# Mutating a minibinder against a Bacillus phage related protein

The target was a phage related protein from Bacillus.

Target sequence: MIKIELINAKGEKETHTQSFINTRKFRSVLEFAAKVEDESNPLSELEQLDEMIMLVANLFDTDAVTFDTILDGVEGSKIAEVLQEIIGDVVGQKETQVQKEENRTELKKTVAKKKK

Starting binder sequence: MSEEELLEIFEEFAIEIFEEAEEKVKKNYEKNKDNPAKSAWNLAYHKSVTRMRIRDLRKEVEKYNSDPELVKKLKELAKELKEYYFEKWKKIIQ

In silico complex, binder last:
Amino acid sequence: MIKIELINAKGEKETHTQSFINTRKFRSVLEFAAKVEDESNPLSELEQLDEMIMLVANLFDTDAVTFDTILDGVEGSKIAEVLQEIIGDVVGQKETQVQKEENRTELKKTVAKKKK
Amino acid sequence: MSEEELLEIFEEFAIEIFEEAEEKVKKNYEKNKDNPAKSAWNLAYHKSVTRMRIRDLRKEVEKYNSDPELVKKLKELAKELKEYYFEKWKKIIQ
């Protein structure tokens, strides 16, 4: 589950959540993370921020979370930290799933060795 | 302004950029000790932002003196600082 708090045009705080992150969304997050890590083609700070806003907006199914509502509804001094945290929460879901698969694989290898 | 003065100014401002980013790396690690993938993402993010800010700093210094030998020294100094700080950050999150 990911969530974002936005200040709407009336100055009211809105909290939006997204429980289900489908494979297409998850893949987009991993592709962006790989781009950030790639030193050969660095993004400018503004380019990276804009891409992070677009990426996070697409993680939420609700039309209330868009590029513009994020840009207008998150305090400018905090927006990079907010987006970084949300992306990290999605990436962190992959670690949990990958760790579970690795544990099952190691168990299978241990069982196979003992049958010999 | 002399080559040596520009190198000193660059180094001083560059260290400040790295030290500020280091504080954010430490903060992210403290919050996310139990999640290696999230910690690795946070580190990658801060390394990316820091590389961009150091490059921009170097280009600002080059506006005052664009002598190729000075630019080479600026790039070498940036590389040394980056190697020192990025290795230090990697150890912080281990």
């Amino acid at each position: 589950m990911i969530k974002i708090e936005l200040i709407n045009a009336k100055g009211e705080k809105e909290t939006h959540t997204q429980s289900f992150i489908n494979t297409r969304k998850f893949r987009s997050v991993l592709e962006f993370a790989a781009k950030v890590e790639d030193e050969s083609n660095p993004l400018s700070e503004l380019e990276q921020l804009d891409e992070m806003i677009m990426l996070v907006a697409n993680l939420f199914d609700t039309d209330a979370v868009t590029f513009d509502t994020i840009l207008d509804g998150v305090e400018g001094s905090k927006i990079a930290e907010v987006l970084q945290e949300i992306i990290g929460d999605v990436v962190g879901q992959k670690e949990t799933q990958v760790q579970k698969e690795e544990n099952r694989t190691e168990l299978k290898k241990t069982v196979a060795k003992k049958k010999k | 302004m002399s080559e040596e003065e520009l190198l000193e100014i660059f180094e001083e401002f560059a260290i400040e950029i790295f030290e500020e980013a280091e504080e954010k790396v430490k903060k992210n690690y403290e919050k996310n000790k139990d999640n290696p993938a999230k910690s690795a993402w946070n580190l990658a993010y801060h390394k990316s932002v820091t590389r961009m800010r150091i490059r921009d700093l170097r280009k600002e210094v080059e506006k005052y003196n664009s002598d190729p030998e000075l630019v080479k020294k600026l790039k070498e100094l940036a590389k040394e600082l980056k190697e020192y700080y990025f290795e230090k950050w990697k150890k912080i999150i281990q």

All structures and binding outcomes described here were computed, and none was measured.

## 1. N42Q

In the starting design, the first reference, N42 on binder helix 2 hydrogen-bonded to target Q84. Lengthening it to glutamine was predicted to be strongly deleterious. The mutant could not be placed on the target with confidence. Since the amide was preserved, the extra methylene may have carried it beyond a good bonding position.

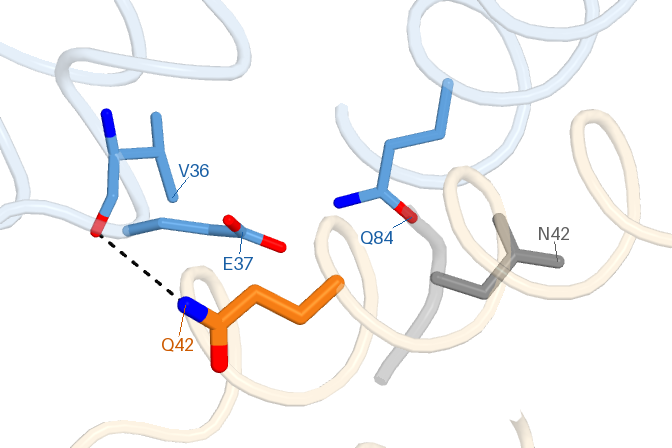
Binder N42Q beside target V36, E37 and Q84, with the old side chain gray, the new one orange and target residues blue. These views use one predicted model apiece and draw its polar contacts as dashes; the description keeps to bonds found in a majority of the models.

## 2. R51Y and R53M

On binder helix 2, R51 formed a salt bridge with target E39 and hydrogen-bonded to the backbone of target V36, while R53 grazed target E45. Replacing both was predicted to be severely deleterious, and no reliable binding mode emerged. Removing positive charge opposite these glutamates was a plausible cause, though the blame could not be divided.

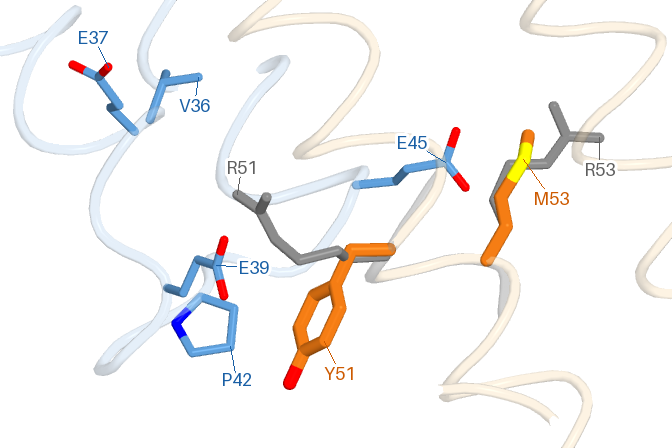
Binder R51Y and R53M, overlaid on the reference pose, near target V36, E39 and E45.

## 3. N28L and H46Q

N28, on binder helix 1, hydrogen-bonded to target Q84, which H46 on helix 2 only brushed. The pair of mutations was predicted to be strongly beneficial and became the reference. Both new side chains hardly touched Q84, but binder A44 now packed on target E37, and binder M52 on target Q48. Helix 2 may have settled better, although these contacts did not readily explain so large a gain.

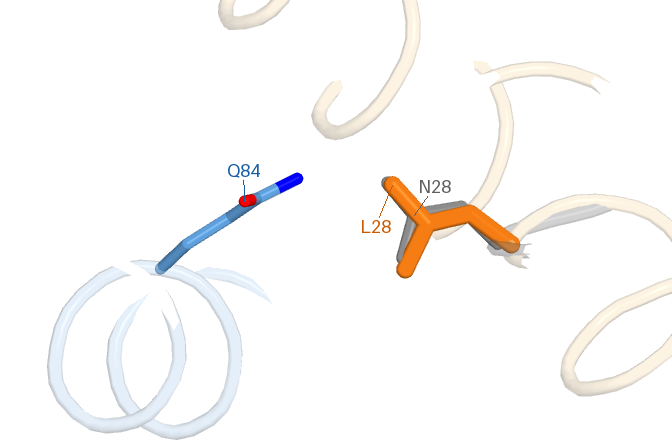
Binder N28L next to target Q84.

## 4. M52A

Binder M52, on helix 2, lay against target L43, S44, E45 and Q48. Trimming it to alanine was predicted to be beneficial, and this mutant became the reference. A52 still met target S44 and E45. Binder Q46 gained a hydrogen bond to target Q84, while binder R53 and R55 packed on target E45 and P42, respectively. The methionine had probably held the helix away from the surface.

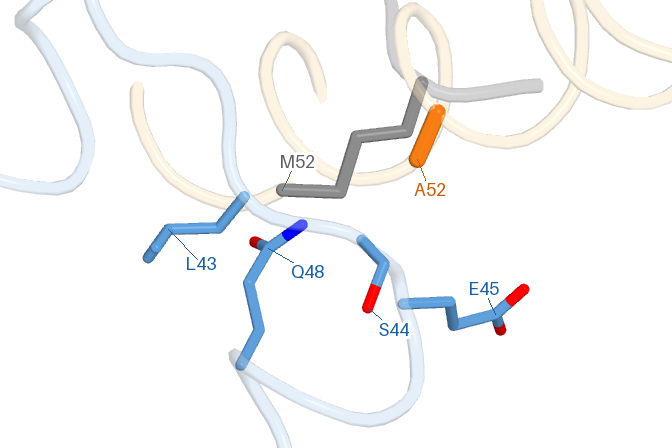
Binder M52A with target L43, S44, E45 and Q48.

## 5. K38Q

K38, early in binder helix 2, formed salt bridges with target E85 and D89 and rested on target G88. Glutamine here was predicted to be deleterious. It kept the G88 contact and hydrogen-bonded to D89, but could not form ion pairs, and the distant bridge from binder K82 to target E39 also disappeared. This acidic patch apparently preferred a full positive charge.

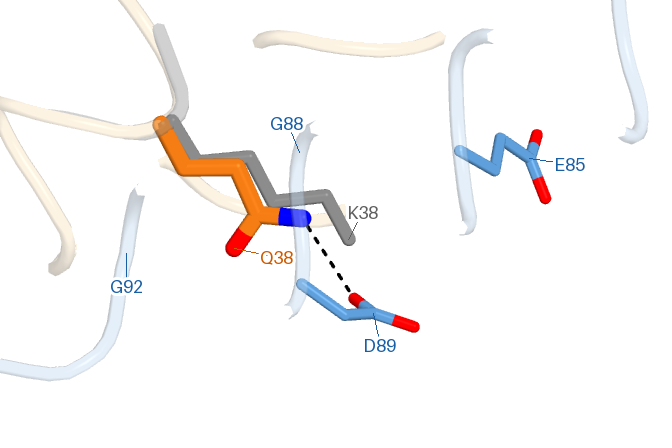
Binder K38Q facing target E85, G88 and D89.

## 6. A44D and R53F

Along binder helix 2, A44 packed on target E37, and R53 lay against target E45 in a salt bridge. The double mutant was predicted to be highly deleterious. D44 put a carboxylate beside E37, F53 kept the packing on E45 without the charge, and binder K82 lost its bridge to target E39. Added repulsion and lost attraction probably both contributed.

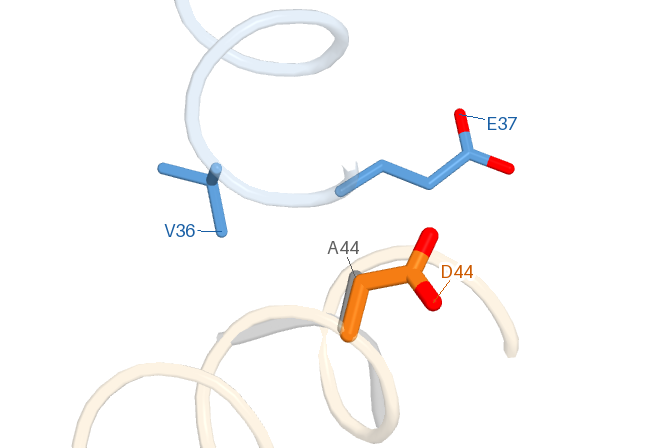
Binder A44D near target V36 and E37.

## 7. S39T, V49L and K90E

Binder S39 on helix 2 and K90 on helix 3 had no lasting target contact, and V49 on helix 2 just reached target E45 and Q48. Together the mutations were predicted to be beneficial, and all were carried into the reference.

L49 packed on target E45, while T39 and E90 remained out of contact. Binder S48 gained packing on target V36 and a backbone hydrogen bond with target Q48, although binder D56 came near the like-charged E45. Leucine's longer reach offered the simplest explanation, but it was not tested alone.

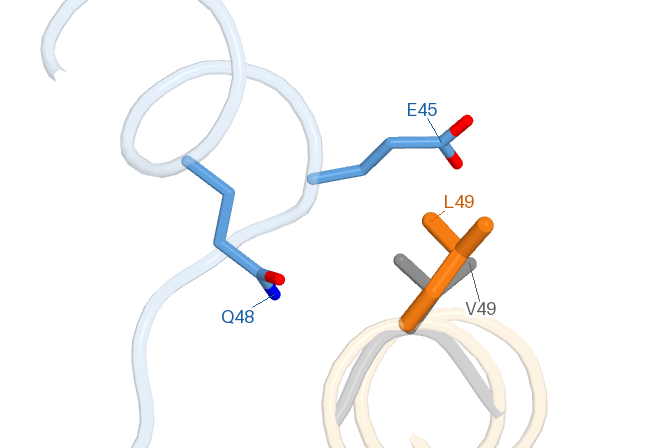
Binder V49L with target E45 and Q48.

## 8. R53I and R55W

Late in binder helix 2, R53 paired with target E45, while R55 packed on target P42 and hydrogen-bonded to the backbone of target L43. These mutations were predicted to be strongly deleterious, leaving no well-defined complex. Isoleucine could not form a salt bridge, and a rigid indole may have fitted the target loop poorly. Either could have been responsible.

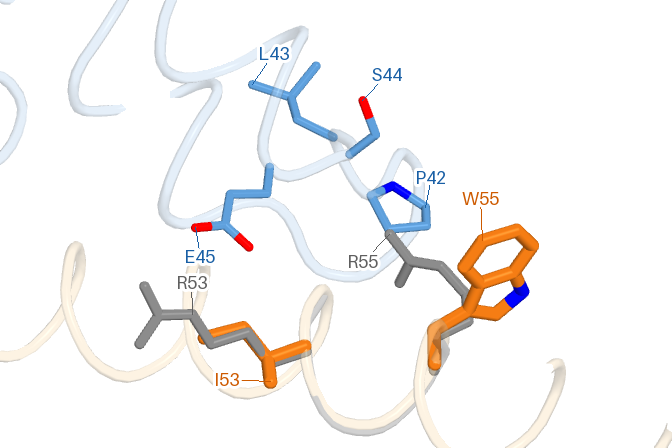
Binder R53I and R55W, superposed on the reference pose, beside target P42, L43, S44 and E45.

## 9. N35G

N35, in the loop before binder helix 2, lightly touched target G92 and E95. The glycine mutant was predicted to be deleterious. G35 still grazed E95, and binder A37 gained a backbone hydrogen bond to it, but binder K31 lost its salt bridge with target E85. A more flexible loop may have positioned the neighboring helices less well.

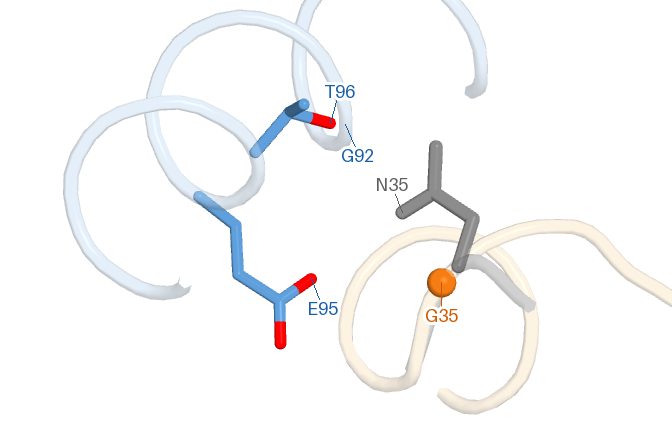
Binder N35G near target G92, E95 and T96.

## 10. R53A

Binder R53 both packed against target E45 and paired with its charge. On its own, truncation to alanine was predicted to be deleterious. A53 made no consistent contact, binder L49 left E45, and binder S48 lost its packing on target V36 and its backbone hydrogen bond with target Q48. The arginine seemed to hold this stretch of helix down, so its loss probably contributed to the earlier double mutants' results.

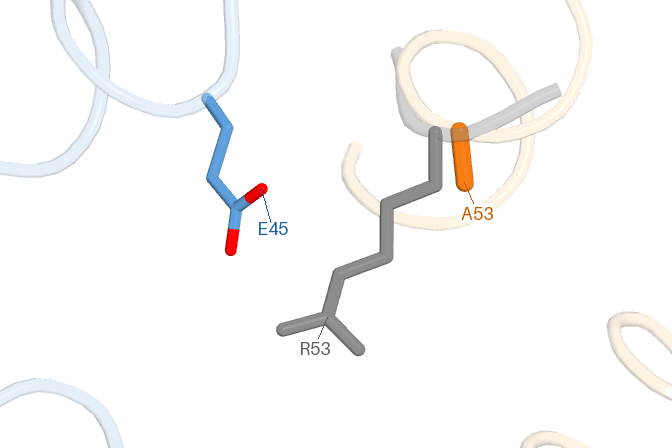
Binder R53A opposite target E45.

## 11. Q46L and A52V

On binder helix 2, Q46 hydrogen-bonded to target Q84, and A52 sat against target S44 and E45. The combination was predicted to be deleterious. L46 could not keep the hydrogen bond. V52 retained alanine's partners, but binder R53 and R55 lost the packing that had appeared with M52A, and binder S48 lost its backbone bond with target Q48. This suggested renewed crowding at position 52, though Q46L might equally have mattered.

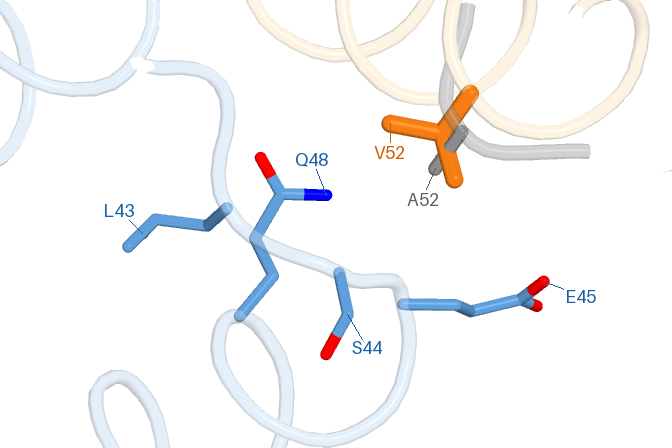
Binder A52V against target L43, S44, E45 and Q48.

## 12. E12K

Binder E12, on helix 1, had no persistent contact with the target. Reversing its charge was predicted to be neutral, and the reference was kept. K12 found no partner either, suggesting that positive charge did little this far from the target's acidic residues.

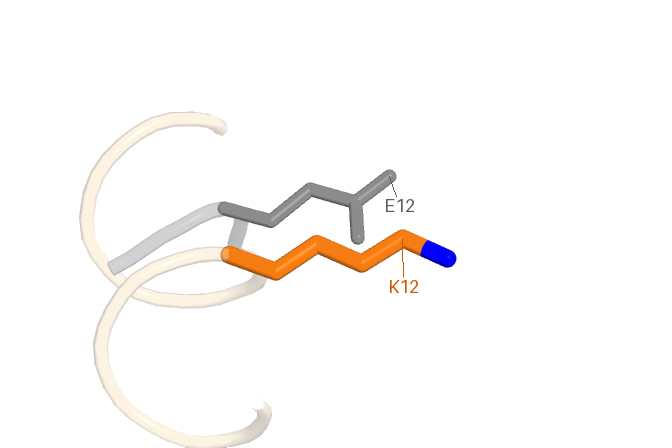
Binder E12K, with no target residue close enough to be drawn.

## 13. P36H and L49A

P36, at the start of binder helix 2, packed on target E95, and binder L49 on target E45. Changing both was predicted to be strongly deleterious. H36 stayed on E95, and it and binder A37 gained backbone hydrogen bonds there. A49, however, only skimmed target Q48. Binder R53 and R55 lost packing, and binder S48 its backbone bond with Q48. Losses further along the helix may have outweighed the gains at its start.

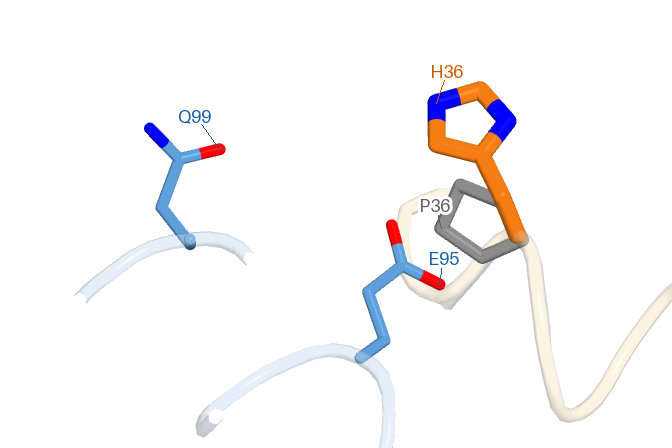
Binder P36H beside target E95 and Q99.

## 14. A37V and L49A

Binder A37, near the start of helix 2, rested on target V91, while binder L49 covered target E45. Here the mutations were predicted to be highly deleterious. V37 extended its packing to target G92 and E95, but A49 left E45 and binder R53 lost its salt bridge. Large losses in both mutants carrying L49A pointed toward the leucine, although the accompanying mutations could also have been harmful.

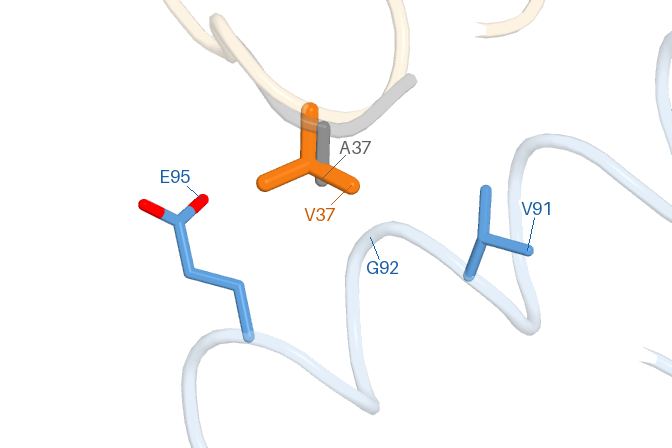
Binder A37V with target V91, G92 and E95.

## 15. F13G and Y45F

F13, on binder helix 1, made no stable target contact, whereas Y45 on helix 2 packed on target M52 and Q84. The pair was predicted to be neutral and was not carried forward. F45 kept the same partners and G13 had none, though binder S48 lost its packing on target V36. The ring at position 45 therefore seemed more important than its hydroxyl.

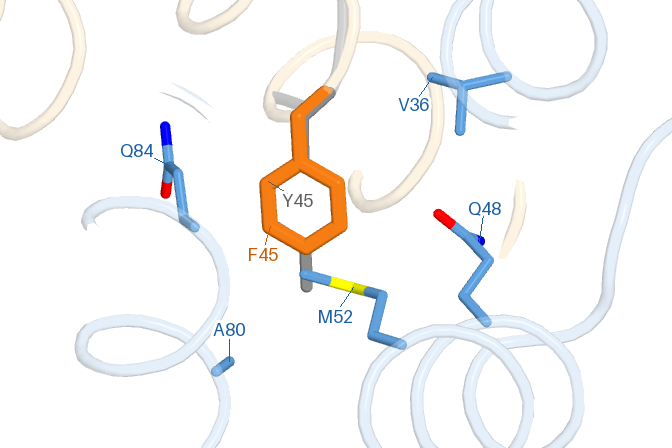
Binder Y45F among target V36, Q48, M52, A80 and Q84.

## 16. N42L and A44S

On binder helix 2, N42 hydrogen-bonded to target Q84, and A44 by now only grazed target V36. This mutant was predicted to be deleterious. L42 packed on Q84 without bonding to it, and binder Q46 also lost its hydrogen bond there. S44 made only faint contact with target A33, V36 and E37. As with N42Q, asparagine's short amide seemed hard to replace, though the serine's share was unknown.

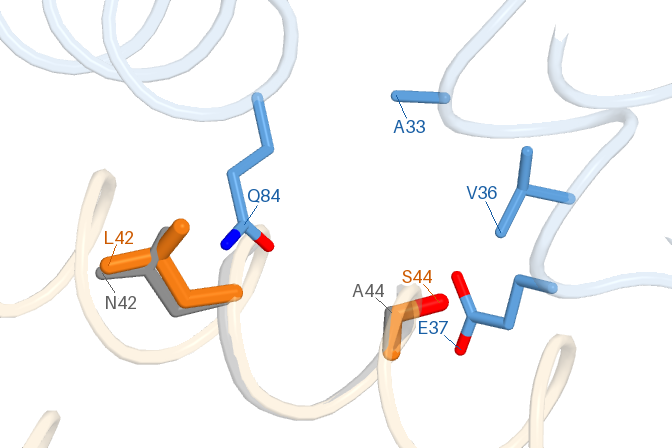
Binder N42L and A44S with target A33, V36, E37 and Q84.

## What the target wants from a binder

The best design was mutant 7, carrying N28L, S39T, H46Q, V49L, M52A and K90E. It had a confidently modelled interface and was predicted to bind far better than the starting design.

Final binder sequence: MSEEELLEIFEEFAIEIFEEAEEKVKKLYEKNKDNPAKTAWNLAYQKSLTRARIRDLRKEVEKYNSDPELVKKLKELAKELKEYYFEKWEKIIQ

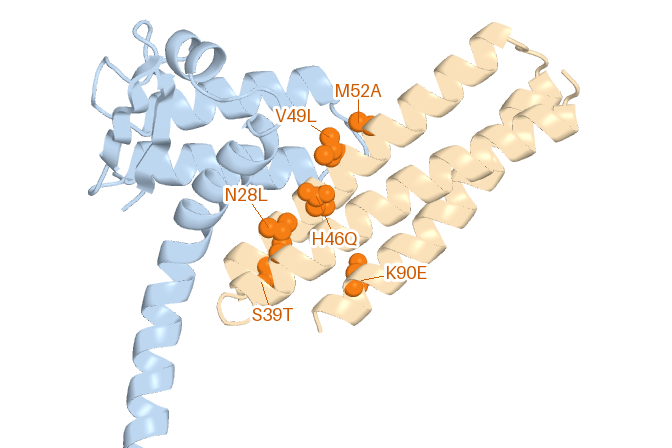
The final complex, with the target pale blue, the binder pale orange and side chains that differ from the start as orange spheres.

The predictions favored a single helix carrying most of the interface. At its center, binder W41, which was never mutated, packed on target F32, A33, V36, I87, G88 and V91 and hydrogen-bonded to the backbone of target Q84. An aromatic ring at binder position 45 covered target M52. Binder N42 and Q46 offered amides to target Q84, and binder S48 hydrogen-bonded to target Q48.

Around this core, the models favored positive charge directly opposite the target's carboxylates: binder K31 and K38 at target E85, with K38 also reaching target D89; binder R51 and K82 at target E39; and binder R53 at target E45. Binder R55 held the target loop at P42 and L43. Near target E45, the preferred arrangement was a small residue at binder position 52 and, less certainly, leucine at 49.

The predictions argued against neutralizing binder K38 or R53, lengthening N42, putting glycine at 35 or keeping methionine at 52. On evidence from combined mutations only, they also disfavored an acid at binder position 44, alanine at 49 and replacement of R51 or R55.